Student: The target is the EcoEI R protein C-terminal domain-containing protein.

Target sequence: MIEQSPESLSDIEVLDILQSMKKDKLDTEANEIIRNGGKAGRQEAHKQALVALNTSFEDKFVEAVTLALGLNSGQAKKIRYKKDRIRILKARGIDYLAIDGAETAQVLAQVAQAIGREDATVTHDLHNIFPFWKEGWPMVQFDNAYKILAEDITIHYQATLDTLLAQLGGN

Starting minibinder: MRREVEVTIRRERDPKGRRRVVVKLTLRLFDDDGNLLEEEERYFVFDEDGNVRPAPDEFGGEPFPLTPLSRRFFRMQVENQ

Predicted starting complex, target first:
Amino acid sequence: MIEQSPESLSDIEVLDILQSMKKDKLDTEANEIIRNGGKAGRQEAHKQALVALNTSFEDKFVEAVTLALGLNSGQAKKIRYKKDRIRILKARGIDYLAIDGAETAQVLAQVAQAIGREDATVTHDLHNIFPFWKEGWPMVQFDNAYKILAEDITIHYQATLDTLLAQLGGN
Amino acid sequence: MRREVEVTIRRERDPKGRRRVVVKLTLRLFDDDGNLLEEEERYFVFDEDGNVRPAPDEFGGEPFPLTPLSRRFFRMQVENQ
């Protein structure tokens, strides 16, 4: 019988995994959705791609932060939510709101929520975020919103990984 | 309900002769029968140096605070002309 200790990773192993995660693409599923939608389904495909993009980012964010900071499963579930994310990271010396693009993560989450829970209607928090979104009106221009948010959330993901790597390794 | 967004871009000179780009955004809301329910215009100006500002005082339309994401959208529109 082989004794197993996979839950205890060395600092070097954690750093290697985080470096590898910098190569991960957040937009793989979202881009497939866009390709499959074609010209006729362009807006609907980008609407769905925004939801997929948010899910991919949140999953990678939780994976990276949980690994880097040694979070338990309860903490890992909580960092999907803005208030808990800020509090839990602050407890470990990380000012989440200072990470480049943290605002984009909030906007993207609110966009995904509006699409999934508000029938793609512009909510109060999304009013005027883009010049084509007005509170209470149906959301539009999903392709333009996606193009901007996909670029910015990628920047935020890289900045998050850089912050975690600096916290753990120094240099 | 159905919405339409129309973007109109024109290059012109201001009263002092300086070049600028005026961007008009027209937002329309239609009911399911195709009747126009609401229409709103928003005007933005790019000056010679590429700085963007809302211009409701000069051209009318609804005032609109300029967010970083809105700046990205307008630069994208002007660059695609």

All structures and binding outcomes here are computer predictions, not measurements.

The first step is Ser70Tyr, in the binder's helix. What does it do?

Tutor: Ser70 hydrogen-bonds to the backbone of target Ile129 and rests against Pro131. The mutation is predicted to diminish binding, so the starting design remains the reference, our best so far. No reliable pose emerges; perhaps tyrosine is too bulky to sit so near the target's loop.

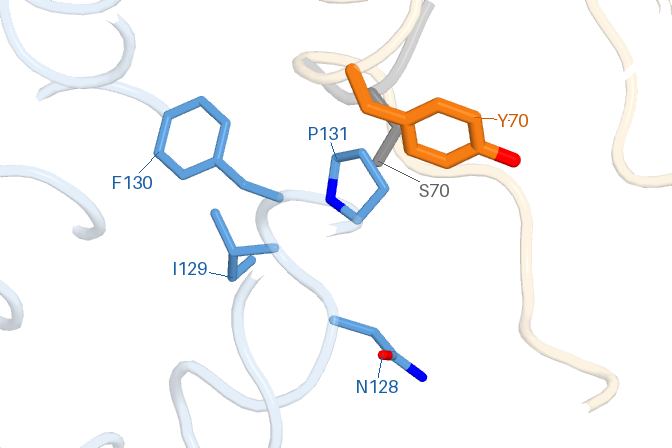
Ser70Tyr beside target Ile129 and Pro131, with the old side chain gray, the new one orange and target residues blue. Here and below, any dashes link polar atoms that lie close in one sampled model; the text counts only contacts that most of the models share.

Student: What about Glu38Tyr + Arg72Tyr?

Tutor: Glu38, on the third strand, pairs with target Lys134 and touches Trp137. Helical Arg72 meets target Ile148 and forms salt bridges with Glu151 and Asp152. This variant is far inferior by the score, and its placement is uncertain. Losing both charges may matter, but neither mutation can be blamed alone.

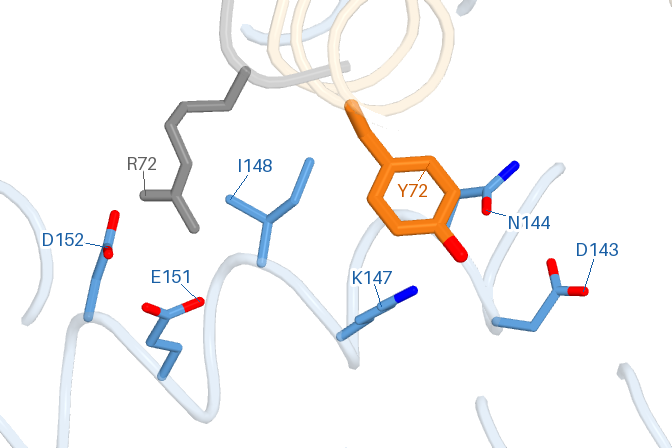
Arg72Tyr overlaid on the earlier pose, near target Ile148, Glu151 and Asp152.

Student: And Leu69Phe?

Tutor: Leu69 reaches from the helix to target Val107, Ile129, Phe130 and Leu149. Phenylalanine is predicted to boost binding and enters the reference. It keeps those contacts and adds target Glu103 and Thr104, probably filling this largely hydrophobic patch more completely. Binder Pro65 also gains contact with target Asn128.

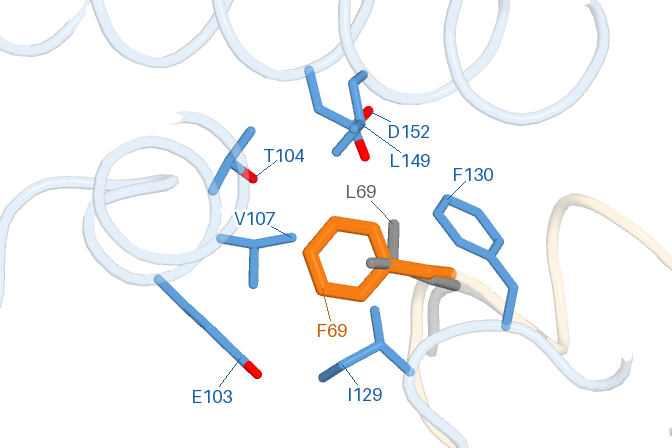
Leu69Phe among target Glu103, Thr104, Val107, Ile129, Phe130 and Leu149.

Student: How does Val5Met fare?

Tutor: Val5, on the first strand, touches target Phe132. The mutation is predicted to be neutral and is not kept. Methionine additionally reaches target Gln141, apparently to little effect.

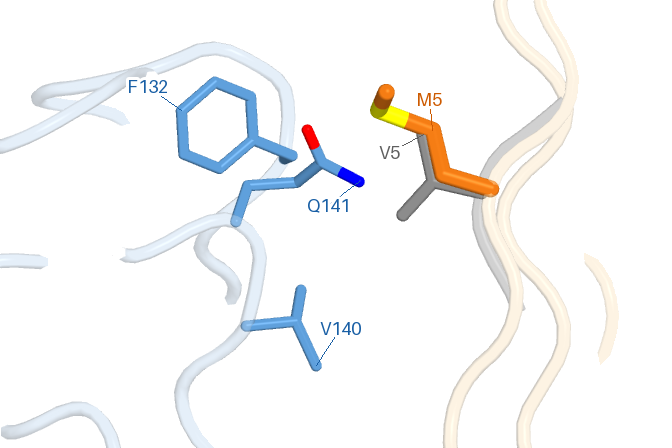
Val5Met near target Phe132 and Gln141.

Student: What happens with Arg42Leu?

Tutor: From the third strand, Arg42 hydrogen-bonds to target Asn128 and the Pro131 backbone. The calculation has no preference, so arginine stays. Leucine only grazes Pro131, and other losses include the salt bridge from binder Glu38 to target Lys134, suggesting these polar links are dispensable.

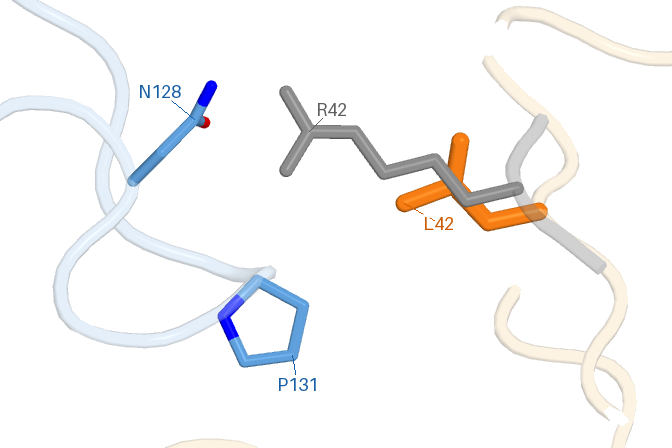
Arg42Leu beside target Asn128 and Pro131.

Student: And Glu40Phe + Phe73Ser?

Tutor: Glu40, on the third strand, pairs with target Lys134, while helical Phe73 lies against target Pro131, Phe132 and Asn144. The pair is predicted to be deleterious and is dropped. Without a dependable pose, the lost ring and the lost charge are both plausible causes.

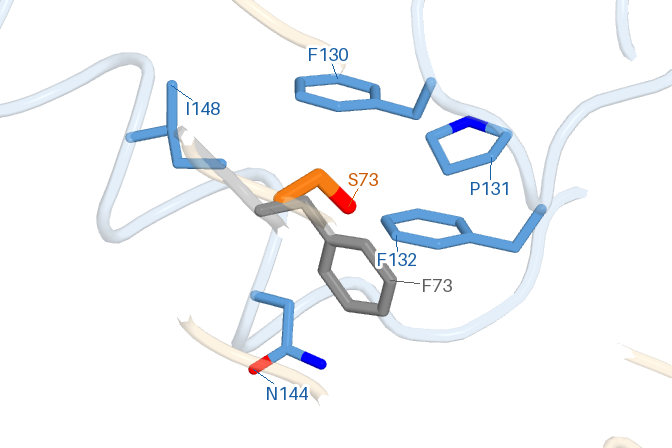
Phe73Ser near target Pro131, Phe132 and Asn144.

Student: What does Ser70Ala do?

Tutor: Ser70 still bonds to the target's Ile129 backbone and touches Pro131. Alanine is level by the score, leaving the reference unchanged. It retains only the Pro131 contact, so tyrosine's earlier penalty probably reflects bulk more than a missing hydrogen bond.

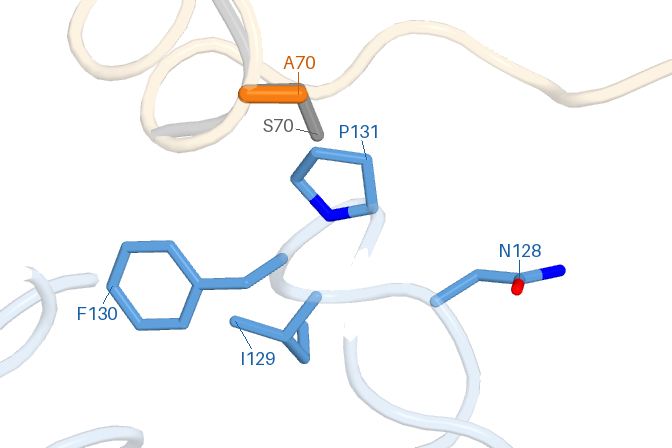
Ser70Ala beside target Ile129 and Pro131.

Student: How about Arg3Ala + Phe73Tyr?

Tutor: Arg3, on the first strand, hydrogen-bonds to the target backbone at Phe132 and Pro138 and lies along Trp137, Pro138 and Val140. Phe73 touches target Pro131, Phe132 and Asn144. The result is far superior by the score and becomes the reference.

Tyr73 preserves the ring contacts and adds a hydrogen bond to target Gln141, while Ala3 touches only target Pro138. The added hydroxyl may help, as may removing a charge from a nonpolar surface, but this step cannot separate them.

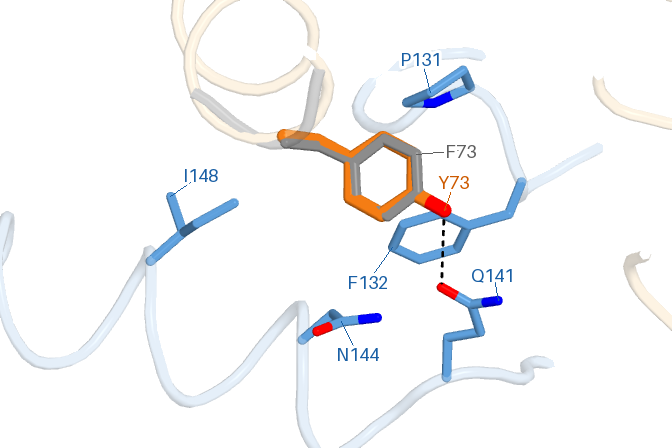
Phe73Tyr among target Pro131, Phe132, Gln141 and Asn144.

Student: What comes of Glu38Trp + Phe69Trp?

Tutor: Glu38 meets target Lys134 and Trp137, and Phe69 occupies the patch around target Val107. Predicted binding hardly moves, so neither mutation is retained. Trp38 keeps the Trp137 contact without the salt bridge. Trp69 hydrogen-bonds to target Thr104 and trades Leu149 for Ile148. A larger ring seems to fit, though opposing effects could cancel.

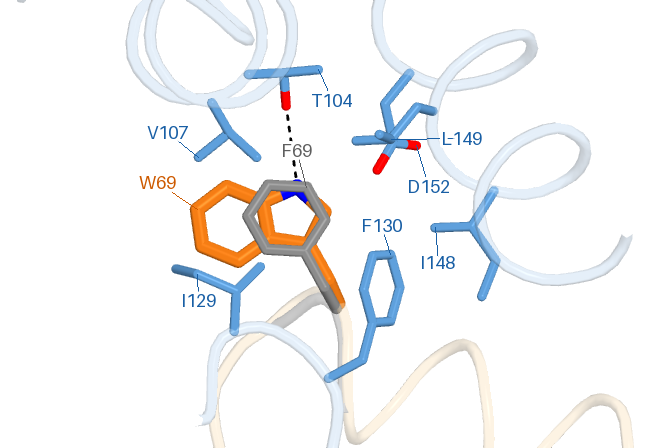
Phe69Trp near target Thr104, Val107, Ile148 and Leu149.

Student: And Phe74Leu?

Tutor: Phe74, in the helix, leans on target Pro131. Leucine is favored by the calculation and joins the reference. It touches the same proline, while binder Tyr73 loses its bond to target Gln141. These contacts do not explain the gain.

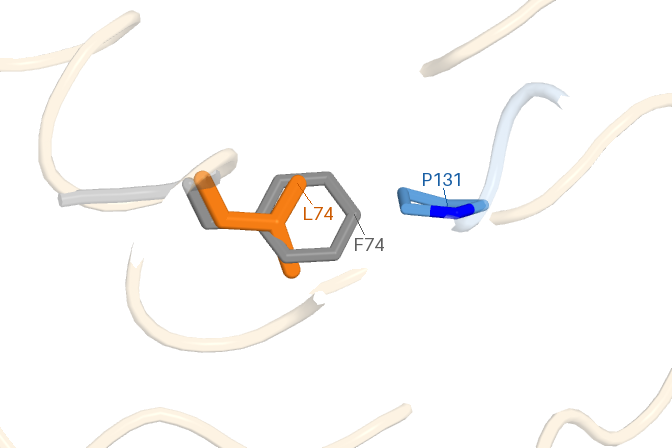
Phe74Leu beside target Pro131.

Student: What about Leu29Trp?

Tutor: Leu29, on the second strand, sits against target Trp137 and Pro138. The calculation disfavors tryptophan, so leucine stays. Both contacts persist, leaving the cause unclear, though the larger ring may fit awkwardly.

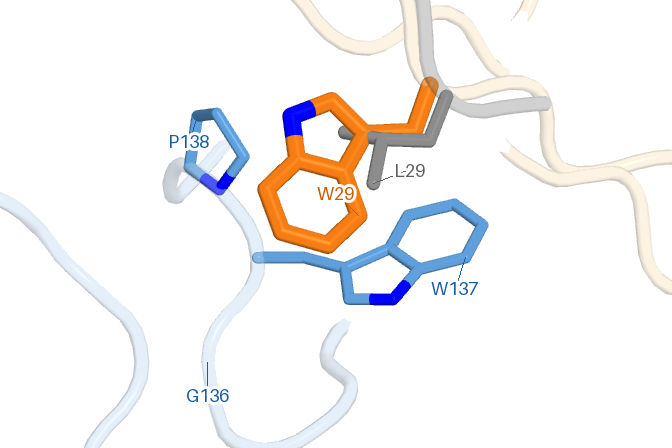
Leu29Trp near target Trp137 and Pro138.

Student: How does Arg28Ile + Arg72Gln compare?

Tutor: Arg28, on the second strand, just brushes target Trp137; Arg72 meets target Ile148, Glu151 and Asp152. Together the mutations are predicted to be neutral and are set aside. Gln72 still touches Ile148 and hydrogen-bonds to Asp152, so an uncharged polar group may suffice here.

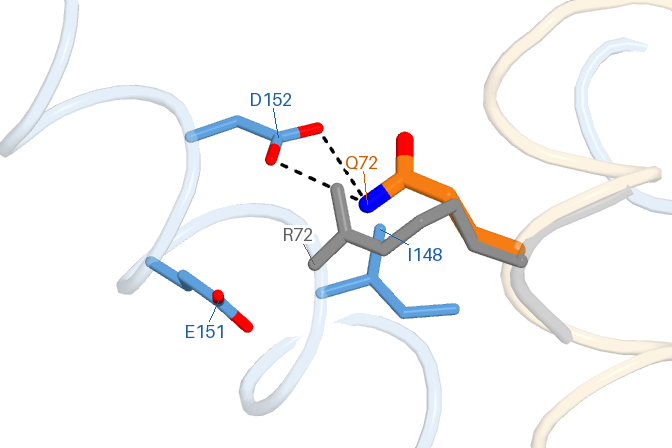
Arg72Gln beside target Ile148, Glu151 and Asp152.

Student: And Ala3Met?

Tutor: In the current reference, Ala3 touches target Trp137. Methionine is about equal by the score, so alanine remains. Met3 adds target Pro138 and Val140, and binder Tyr73 regains its hydrogen bond, but Glu38 loses its salt bridge. Position 3 apparently need not be small.

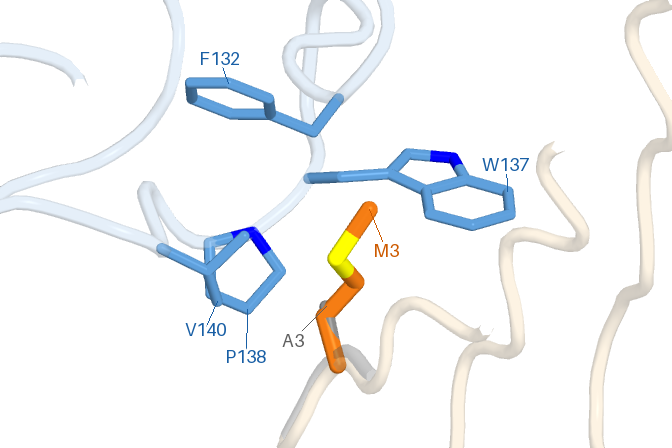
Ala3Met near target Trp137, Pro138 and Val140.

Student: What happens with Arg28Ile + Tyr73Gln?

Tutor: Arg28 skims target Trp137, while Tyr73 rests on target Pro131, Phe132 and Asn144. This pair is predicted to diminish binding and is not adopted. Gln73 exchanges Asn144 for target Phe130, and binder Thr67 and Ser70 each lose an interaction with target Ile129. Since Ile28 stays peripheral and also appears in a neutral pair, the missing ring is the likelier cause, though it is not isolated.

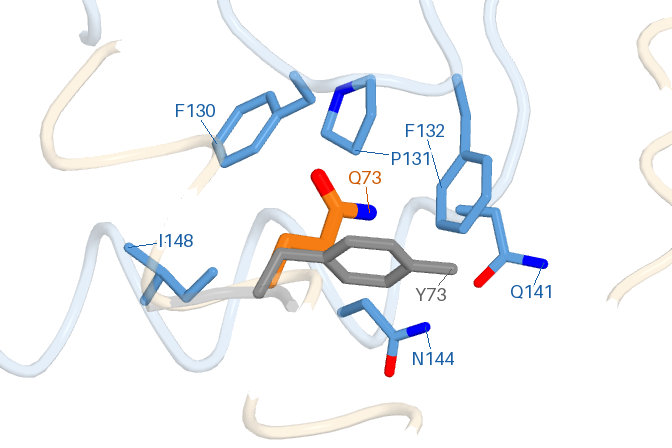
Tyr73Gln among target Phe130, Pro131, Phe132 and Asn144.

Student: What does Glu38Leu do?

Tutor: Glu38 pairs with target Lys134 and touches Trp137. The calculation is essentially indifferent, and the reference holds. Leucine keeps only the Trp137 contact, again suggesting that this salt bridge contributes little.

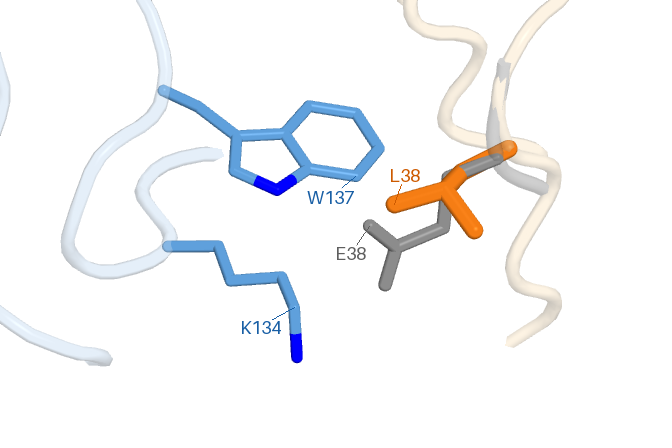
Glu38Leu beside target Lys134 and Trp137.

Student: How about Arg28Val?

Tutor: Arg28 has only glancing contact with target Trp137. Valine is predicted to be neutral and is not kept. It scarcely reaches that ring either, which probably explains the tolerance.

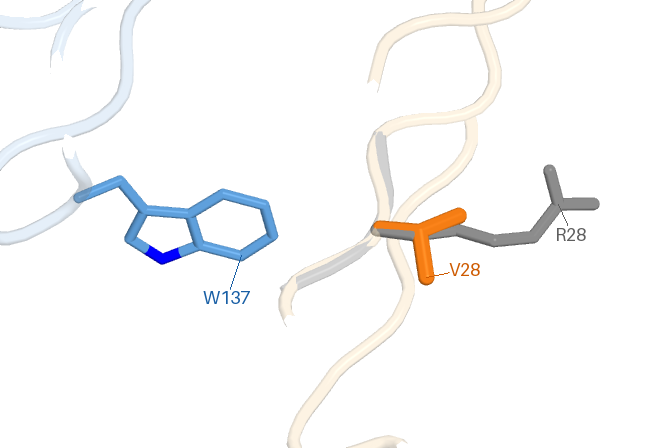
Arg28Val near target Trp137.

Student: And Met1Tyr?

Tutor: Met1, at the binder's tip, hardly meets target Pro138. Predicted binding is about the same, so methionine stays. Tyr1 and binder Ala3 both settle against Pro138, but extra contact at this edge seems to add little.

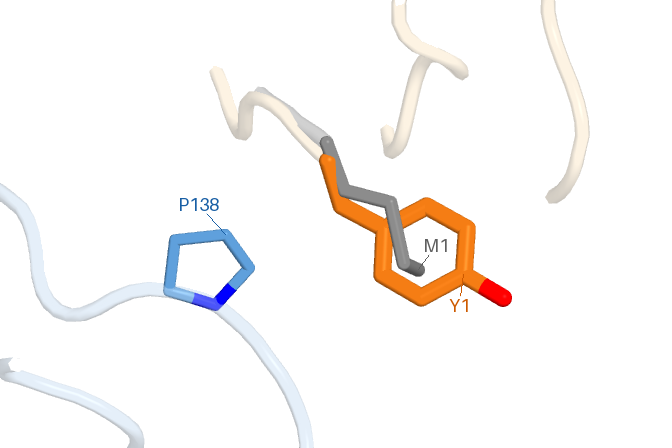
Met1Tyr beside target Pro138.

Student: Which design is best overall?

Tutor: The one carrying Arg3Ala + Leu69Phe + Phe73Tyr + Phe74Leu. It is far superior to the start by the score, and its interface is confidently predicted.

Its sequence: MRAEVEVTIRRERDPKGRRRVVVKLTLRLFDDDGNLLEEEERYFVFDEDGNVRPAPDEFGGEPFPLTPFSRRYLRMQVENQ

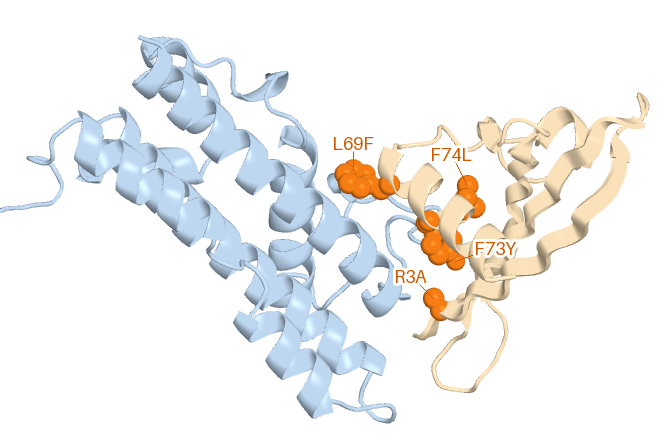
The whole final complex, with the target pale blue, the binder pale orange and side chains that differ from the start as orange spheres.

Student: So what does this target want from a binder?

Tutor: The predictions favor hydrophobic coverage of the target loop from Ile129 to Phe132. On the binder's helix, that means an aromatic ring at 69 reaching toward target Val107, a small residue at 70, leucine over phenylalanine at 74, and probably a ring at 73, where tyrosine does best together with alanine or methionine at 3.

On the strands, binder Leu27 and Leu29 cover target Trp137, and the calculation prefers leucine to tryptophan at 29. Binder positions 1, 5, 28, 38 and 42 tolerate the single mutations tried, while arginine or glutamine at 72 appears to suit target Asp152.

The predictions argue against bulk at 70 or 29, against the pairs that remove the ring at 73, and most strongly against tyrosines at 38 and 72 together.